# Designing a minibinder against an IrrE N-terminal-like domain

The starting design was a helical minibinder of 90 residues, set against an IrrE N-terminal-like domain-containing protein from Pseudomonadota.

Target sequence: MNENFNNAPDLLDYLKESKAFELKASVDVDQIATMLGIRVEEDFSLELRGVVGEISFNNEIPTVRINPVKNSYAPRRRFTLAHEIGHYCLHSAQSKTGFTDSMKSMSRTESYWDVRESEANNFAAQLLMPKDLIIAEGKKCIDSYKERTGEKGISAGVFIEAMADTFEVSSKAMEYRLKNIGIVK

Starting binder sequence: MTKEEVLERALQRAETQIGYYEDMYGEDDEEIEELYDEFAEYINENRDAVLKAFEKQGVDTSDETDVLKMLFKLLREGGAEAVKELIKNS

Predicted complex (target, then binder):
């Protein structure tokens, strides 16, 4: 079951319309993997290769393997899984045997400057932090902060932390996302 | 978007690549950060020359992905120094 989606919004629309997926902050990325027929496994052997996560097609079943040593922090694990879902959606059709079936694991240094890796990271950010949810939850965050504190506004730092908590992503991931969509400088 | 805006977005995307991987690996990579910082500084100080050089290489400067591919190539080749060489040869 290999479906090609051009971006995370298209995947989310499909899941909402065809699979009754409930889109909320935080986005249930494990359920998304299940709905796509993706098996998710913890694999301690990835630590020996310095790999955070990977996807492969063993016996035609897409399988994401997550390095538990690198992913004990749940927001990081969620991003790792979303990244591999990005490869599933964007890159599996570009290889007749699957993206990771080339079996060349990229080192961390090689990954920084690879367009497919960048596409997977961007997909992950969009999947976990959908623009419409960011806008809606951001308004709630600002209103709640003003009501609770009496302040007239909220600093970018406080906003980023609160939004990261709401979406269950790291503060770094949320900061980059907010910059990318133009909410924060 | 103007080609200058496309370049700015592609640079931002390259920067976020560092941030996502530092977050995923749980540790900072100071050498990559310095490489990127020098690279971005040079590009921002020489935008017109950089865009002209990209266009001479056949880069579609209206396409963020195509610009990003060239940025990544230059980062792999040495960052700011690779950009200087590209401009000299264009």
């Amino acid at each position: 079951m290999n479906e090609n989606f051009n971006n995370a919004p298209d995947l989310l629309d499909y899941l909402k319309e065809s699979k009754a997926f409930e889109l909320k902050a935080s986005v249930d990325v494990d359920q998304i993997a299940t709905m796509l027929g993706i098996r998710v496994e913890e694999d301690f052997s990835l630590e020996l290769r310095g790999v955070v996560g990977e996807i492969s097609f063993n016996n035609e079943i897409p399988t994401v393997r997550i390095n538990p040593v690198k992913n004990s922090y749940a927001p990081r694990r969620r991003f790792t899984l979303a990244h591999e879902i990005g490869h599933y959606c964007l890159h599996s059709a570009q290889s007749k045997t699957g993206f990771t079936d080339s079996m060349k694991s990229m080192s961390r240094t090689e990954s920084y400057w690879d367009v497919r890796e960048s596409e997977a990271n961007n997909f992950a950010a969009q999947l976990l932090m959908p623009k419409d949810l960011i806008i809606a939850e951001g308004k709630k965050c600002i209103d709640s902060y003003k009501e609770r504190t009496g302040e007239k506004g909220i600093s970018a730092g406080v906003f980023i932390e609160a939004m990261a908590d709401t979406f269950e992503v790291s503060s770094k991931a949320m900061e980059y996302r907010l910059k990318n969509i133009g909410i924060v400088k | 978007m103007t080609k200058e805006e496309v370049l700015e977005r592609a640079l931002q995307r390259a920067e976020t690549q560092i941030g996502y991987y530092e977050d995923m690996y749980g540790e900072d990579d100071e050498e990559i950060e310095e490489l990127y910082d020098e690279f971005a500084e040079y590009i921002n100080e020489n935008r017109d020359a950089v865009l002209k050089a990209f266009e001479k290489q056949g880069v579609d400067t209206s396409d963020e992905t195509d610009v990003l591919k060239m940025l990544f190539k230059l980062l792999r080749e040495g960052g700011a120094e690779a950009v200087k060489e590209l401009i000299k040869n264009s």

The binder's first helix lay across the target, reaching Phe79 and Tyr176 on one side and Tyr112 on the other. Its second and third helices gathered around target Trp113. All structures and binding outcomes here were computed rather than measured.

## 1. R13Y/Y20F

The R13Y/Y20F variant was predicted to keep the binding strength of the starting design, which remained the running best. In helix 1, Tyr13 hydrogen-bonded to target Ser118 as arginine had, now through that residue's backbone. Phe20 preserved the tyrosine's packing against target Phe79, Asn121, Ala125, Ala173 and Tyr176, suggesting that the hydroxyl was dispensable.

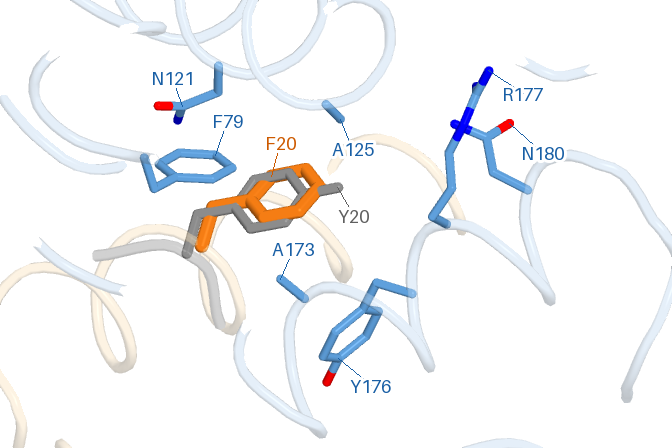
Y20F beside target Phe79, Ala173 and Tyr176, with the old side chain gray, the new one orange and target residues blue. Each close-up shows one of several predicted models, with close polar atoms joined by dashes; the discussion ignores those that don't recur across predictions.

## 2. R13H/A14M

R13H/A14M was expected to make the binder less potent than the running best and was dropped. His13 kept a hydrogen bond to target Ser118. Ala14 had grazed target Trp113, while the longer methionine found no stable partner. Binder Gln17 lost contact with target Ser111 and Tyr112, but it had also done so in variant 1, leaving the decline unexplained.

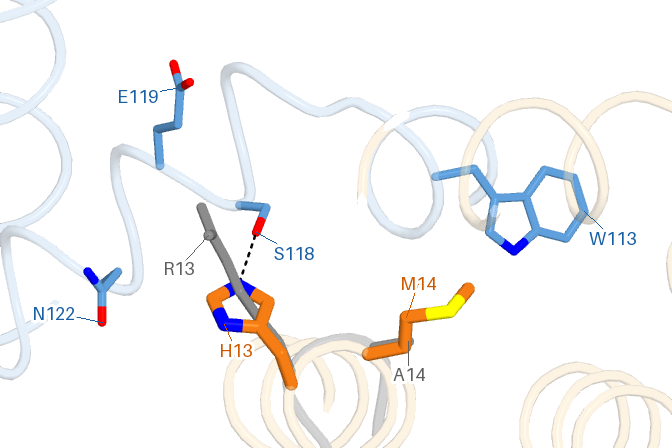
R13H/A14M with target Trp113, Ser118, Glu119 and Asn122.

## 3. E15P/M24V

With E15P/M24V, the modelled binder engaged the target less readily, and the pair was discarded. Pro15 packed against target Tyr176, which glutamate had only brushed, but binder Thr16 and Tyr20 lost that ring. Val24 kept methionine's contact with target Val52 but not Phe79. Proline lacks a backbone amide hydrogen and may have distorted helix 1, though this variant did not separate the changes.

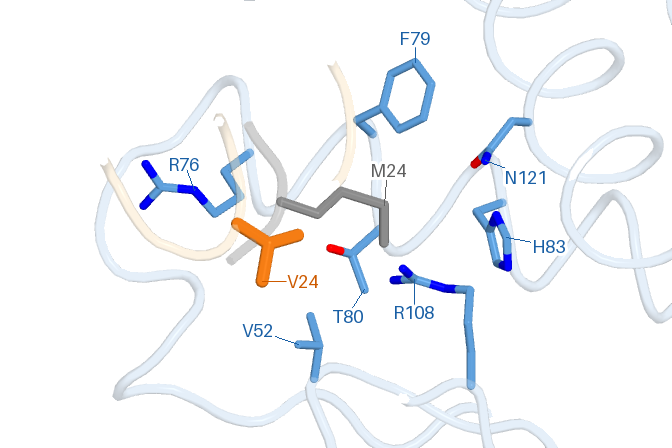
M24V with target Val52, Phe79 and His83.

## 4. R13L

For predicted binding, R13L was neutral, and the running best stood. Leucine gave up arginine's hydrogen bond to target Ser118 and only skimmed target Asn180. That bond appeared unnecessary, or was offset by new ones from binder Arg9 and Gln17 to target Asn180 and Asn122, respectively.

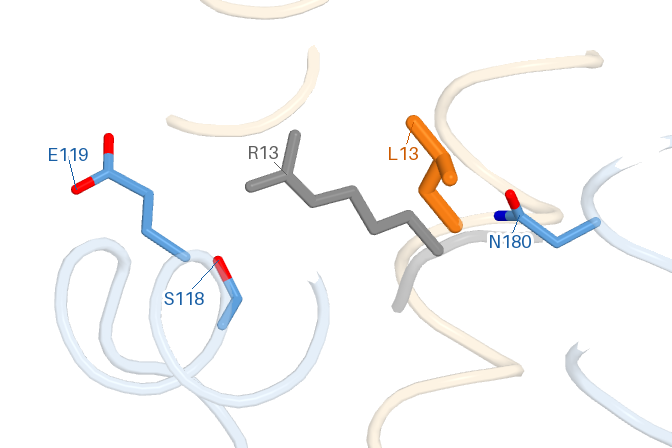
R13L with target Ser118, Glu119 and Asn180.

## 5. M24V/R76Y

When M24V/R76Y was introduced, computed binding held steady, and neither change was kept. Val24 again touched target Val52 without reaching Phe79, and its backbone hydrogen-bonded to target Arg76. In helix 3, binder Tyr76 still packed on target Trp113 but lost arginine's bond to that residue's backbone. Valine's tolerance here made proline the likelier cause of the decline in variant 3.

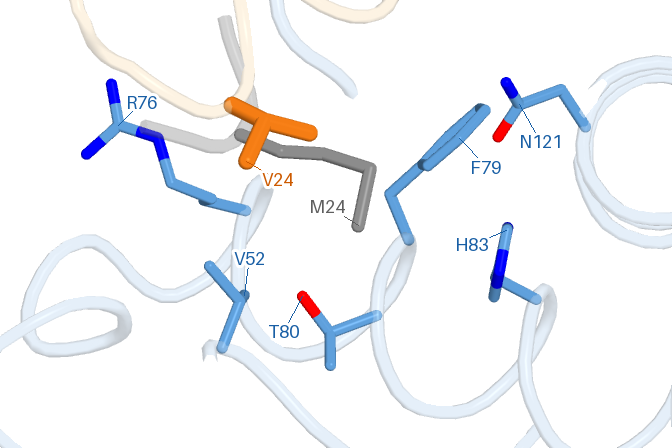
M24V with target Val52, Arg76 and Phe79.

## 6. K69R

The K69R variant's modelled interaction matched the running best in strength, so Lys69 stayed. Both side chains rested against target Val115 from helix 3. Each has an aliphatic stem suited to a valine, which probably made them interchangeable.

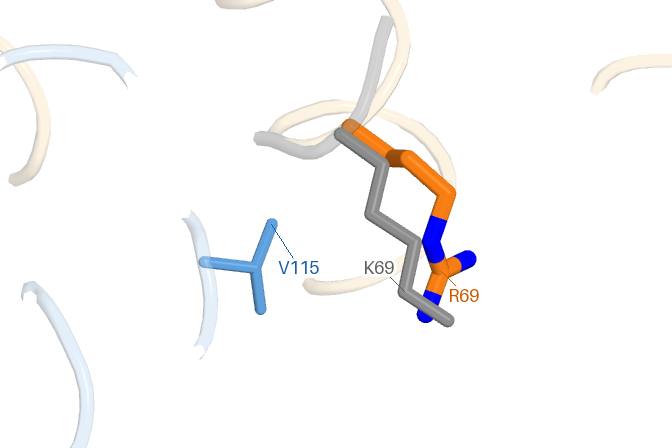
K69R with target Val115.

## 7. Q17H/I32V

Q17H/I32V was predicted to render the binder more potent and became the running best. His17 kept glutamine's hydrogen bond to target Asn121, shifted its backbone partner from target Ser111 to Tyr112, and added packing on target Glu117. In helix 2, Val32 touched target Tyr112 and Trp113 just as isoleucine had. A flat ring that can also hydrogen-bond plausibly suited the polar site around binder position 17, but neither change was tried alone.

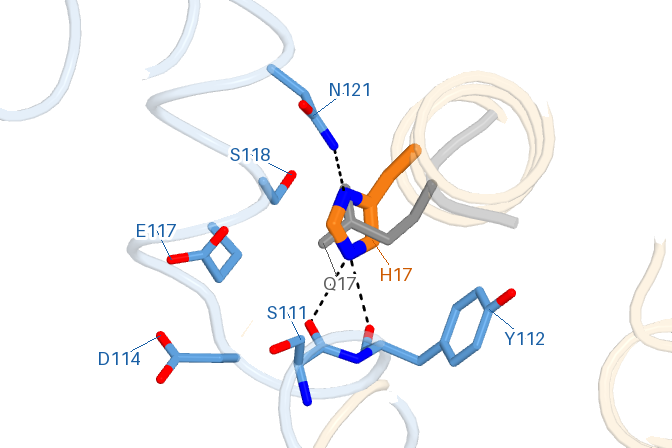
Q17H with target Ser111, Tyr112, Glu117, Ser118 and Asn121.

## 8. Y20R

Carrying Y20R, the binder was predicted to bind far less readily, and Tyr20 was retained. Tyrosine had sat among target Phe79, Asn121, Ala125, Ala173 and Tyr176, with a hydrogen bond to the backbone of target Arg177. Arginine kept only Tyr176. A flexible, charged side chain was presumably a poor substitute for a ring in this largely nonpolar pocket.

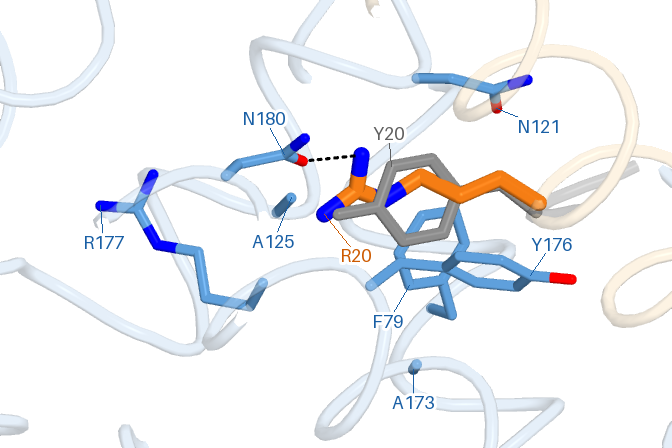
Y20R with target Phe79, Asn121, Ala125, Ala173 and Tyr176.

## 9. L75M

L75M was neutral for computed binding and was not adopted. Methionine packed against target Trp113 from helix 3 as leucine had, and binder Tyr36 also reached that ring. Either aliphatic side chain seemed adequate against the indole.

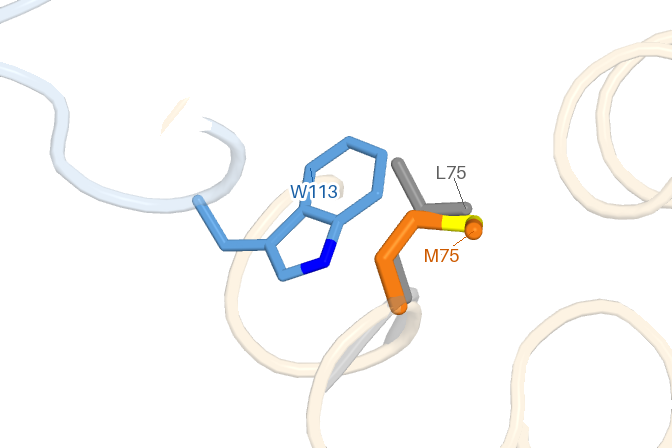
L75M with target Trp113.

## 10. E15K/R76M

After E15K/R76M was introduced, predicted binding stayed level and the running best was unchanged. Glu15 had no lasting target contact in that design, and lysine only grazed target Tyr176. Binder Met76 preserved the packing on target Trp113 without arginine's backbone hydrogen bond. Together with variant 5, this suggested that covering the tryptophan was sufficient.

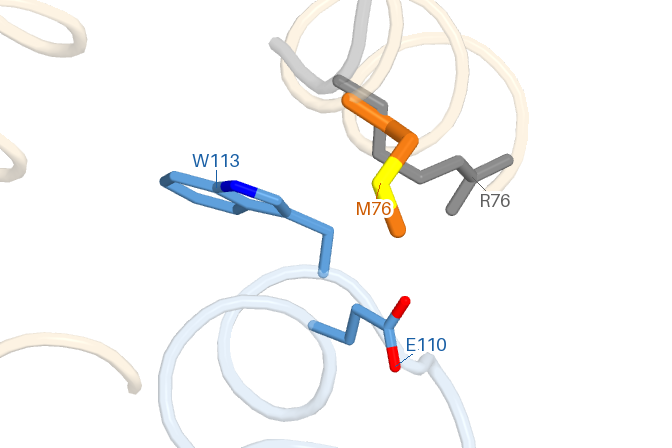
R76M with target Glu110 and Trp113.

## 11. Y21M

The Y21M variant's interaction gained strength in the model, making it the running best. Tyr21, in helix 1, had packed against target Ser111, Tyr112, Glu117 and Asn121 and hydrogen-bonded to Glu117. Methionine touched only target Tyr112. The contacts did not explain the gain, although a slimmer side chain may have relieved crowding or avoided burying polar groups.

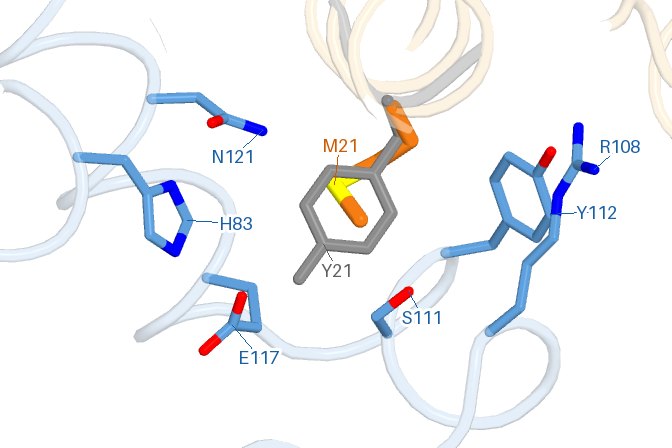
Y21M with target Ser111, Tyr112, Glu117 and Asn121.

## 12. Q12L/G19H

Q12L/G19H was expected to make the binder more potent, and both changes were carried forward. Leu12 traded glutamine's hydrogen bond to the backbone of target Lys179 for packing on Lys179 and Asn180. Gly19 had scarcely reached target Lys172 and Tyr176; histidine packed on both and hydrogen-bonded to the tyrosine. Binder Glu15 also gained packing and a hydrogen bond there. Fuller coverage of this target helix probably helped, though each change's share was unknown.

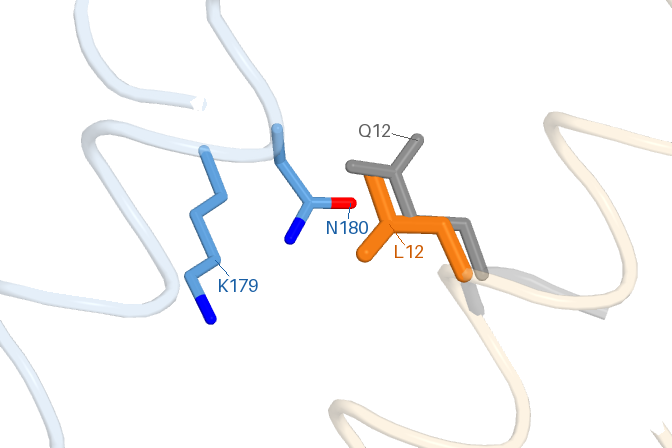
Q12L with target Lys179 and Asn180.

## 13. D29V

With D29V, the binder was modelled as binding less readily, so Asp29 stayed. From the loop after helix 1, aspartate had leaned on target Tyr112, whereas valine made no lasting contact. Binder Ile18 also lost that ring, and binder His17 lost its hydrogen bonds to target Ser111 and Asn121. A branched, nonpolar residue may have reshaped the loop and shifted the adjoining helix.

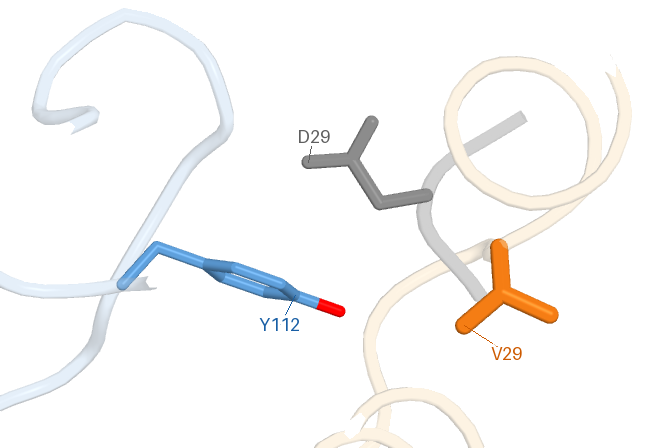
D29V with target Tyr112.

## 14. T16N/H19G

For predicted binding, T16N/H19G was detrimental, and the pair was set aside. Asn16 still packed on target Tyr176 but lacked threonine's hydrogen bond to target Asn180. Restoring Gly19 left only faint contact with target Lys172 and Tyr176, and binder Glu15 lost its hold on the tyrosine. This fitted a useful role for His19, though the threonine's loss could also have contributed.

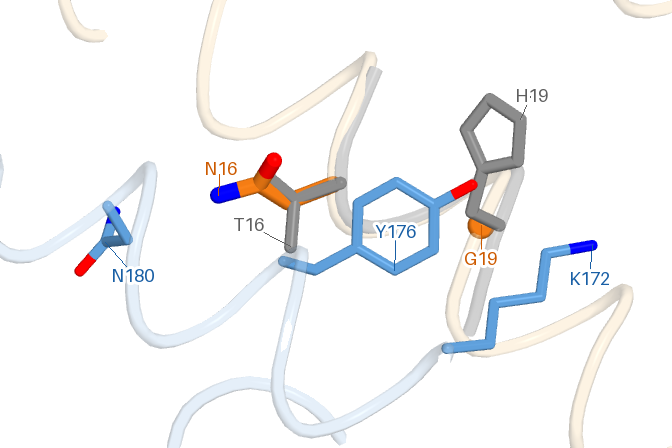
T16N/H19G with target Lys172, Tyr176 and Asn180.

## 15. F72W/L75Y

When F72W/L75Y entered the running best, computed binding declined, and both changes were dropped. Trp72 kept phenylalanine's contacts with target Trp113, Val115 and Ser118 but lost Asp114. Tyr75 packed on target Trp113 as leucine had. The larger rings reached no new partners and may have crowded this face of helix 3.

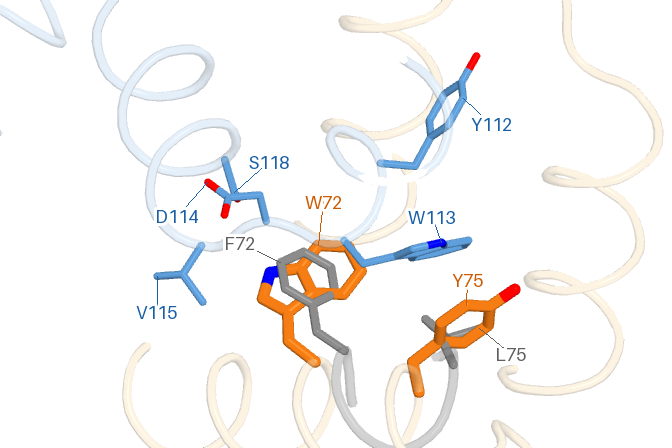
F72W/L75Y with target Trp113, Asp114, Val115 and Ser118.

## 16. E15F/Y20V

The E15F/Y20V variant lost much of its predicted strength against the running best and was discarded. Phe15 packed on target Tyr176 but could not make glutamate's hydrogen bond. Val20 touched target Phe79 and Asn121 while falling short of Ala125, Ala173 and Tyr176. Binder Leu12 and His19 lost contacts too. Given variant 8, an underfilled pocket was the likelier cause, although E15F was not tested separately.

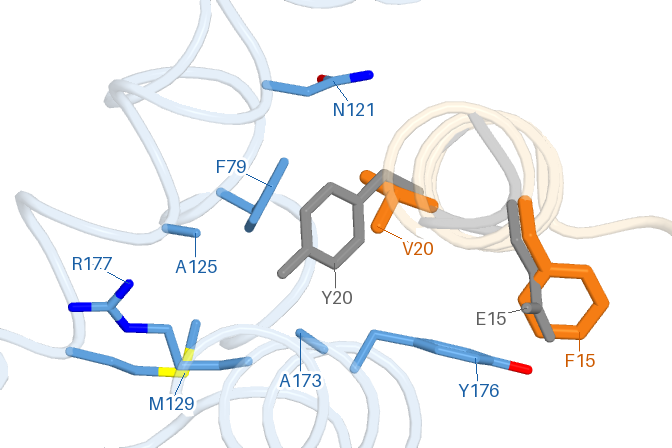
E15F/Y20V with target Phe79, Asn121, Ala125, Ala173 and Tyr176.

## The final design and what the target favored

The best design overall was variant 12, carrying Q12L/Q17H/G19H/Y21M/I32V. It was predicted to bind far better than the starting design, through a confidently modelled interface.

Final binder sequence: MTKEEVLERALLRAETHIHYMEDMYGEDDEEVEELYDEFAEYINENRDAVLKAFEKQGVDTSDETDVLKMLFKLLREGGAEAVKELIKNS

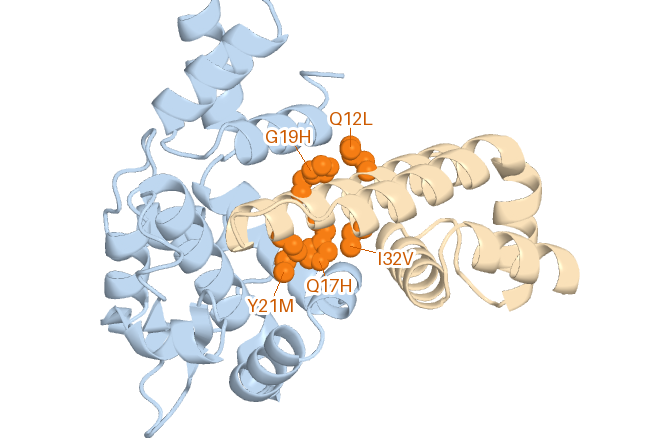
The final complex, with the target pale blue, the binder pale orange and side chains differing from the start as orange spheres.

The predictions favored an aromatic ring at binder position 20, in the pocket lined by target Phe79, Ala125, Ala173 and Tyr176. Tyrosine served, and phenylalanine appeared to serve as well. Around it, binder Glu15, Thr16 and His19 combined packing with hydrogen bonds along target Tyr176 and Asn180, and Leu12 supplied nonpolar contact with target Lys179.

Near target Tyr112, the predictions favored methionine over tyrosine at binder position 21, aspartate over valine at 29, and His17 paired with Val32. Target Trp113 was covered by binder Ile18, Val32, Phe72, Leu75 and Arg76, with some latitude at the last two positions. Binder positions 13 and 69 also accepted substitutions without a predicted gain.

The clearest thing to avoid was a charged or short side chain at binder position 20. With less certainty, since they came in pairs, the predictions also argued against proline within helix 1, R13H/A14M, T16N/H19G, and enlarging binder positions 72 and 75 together.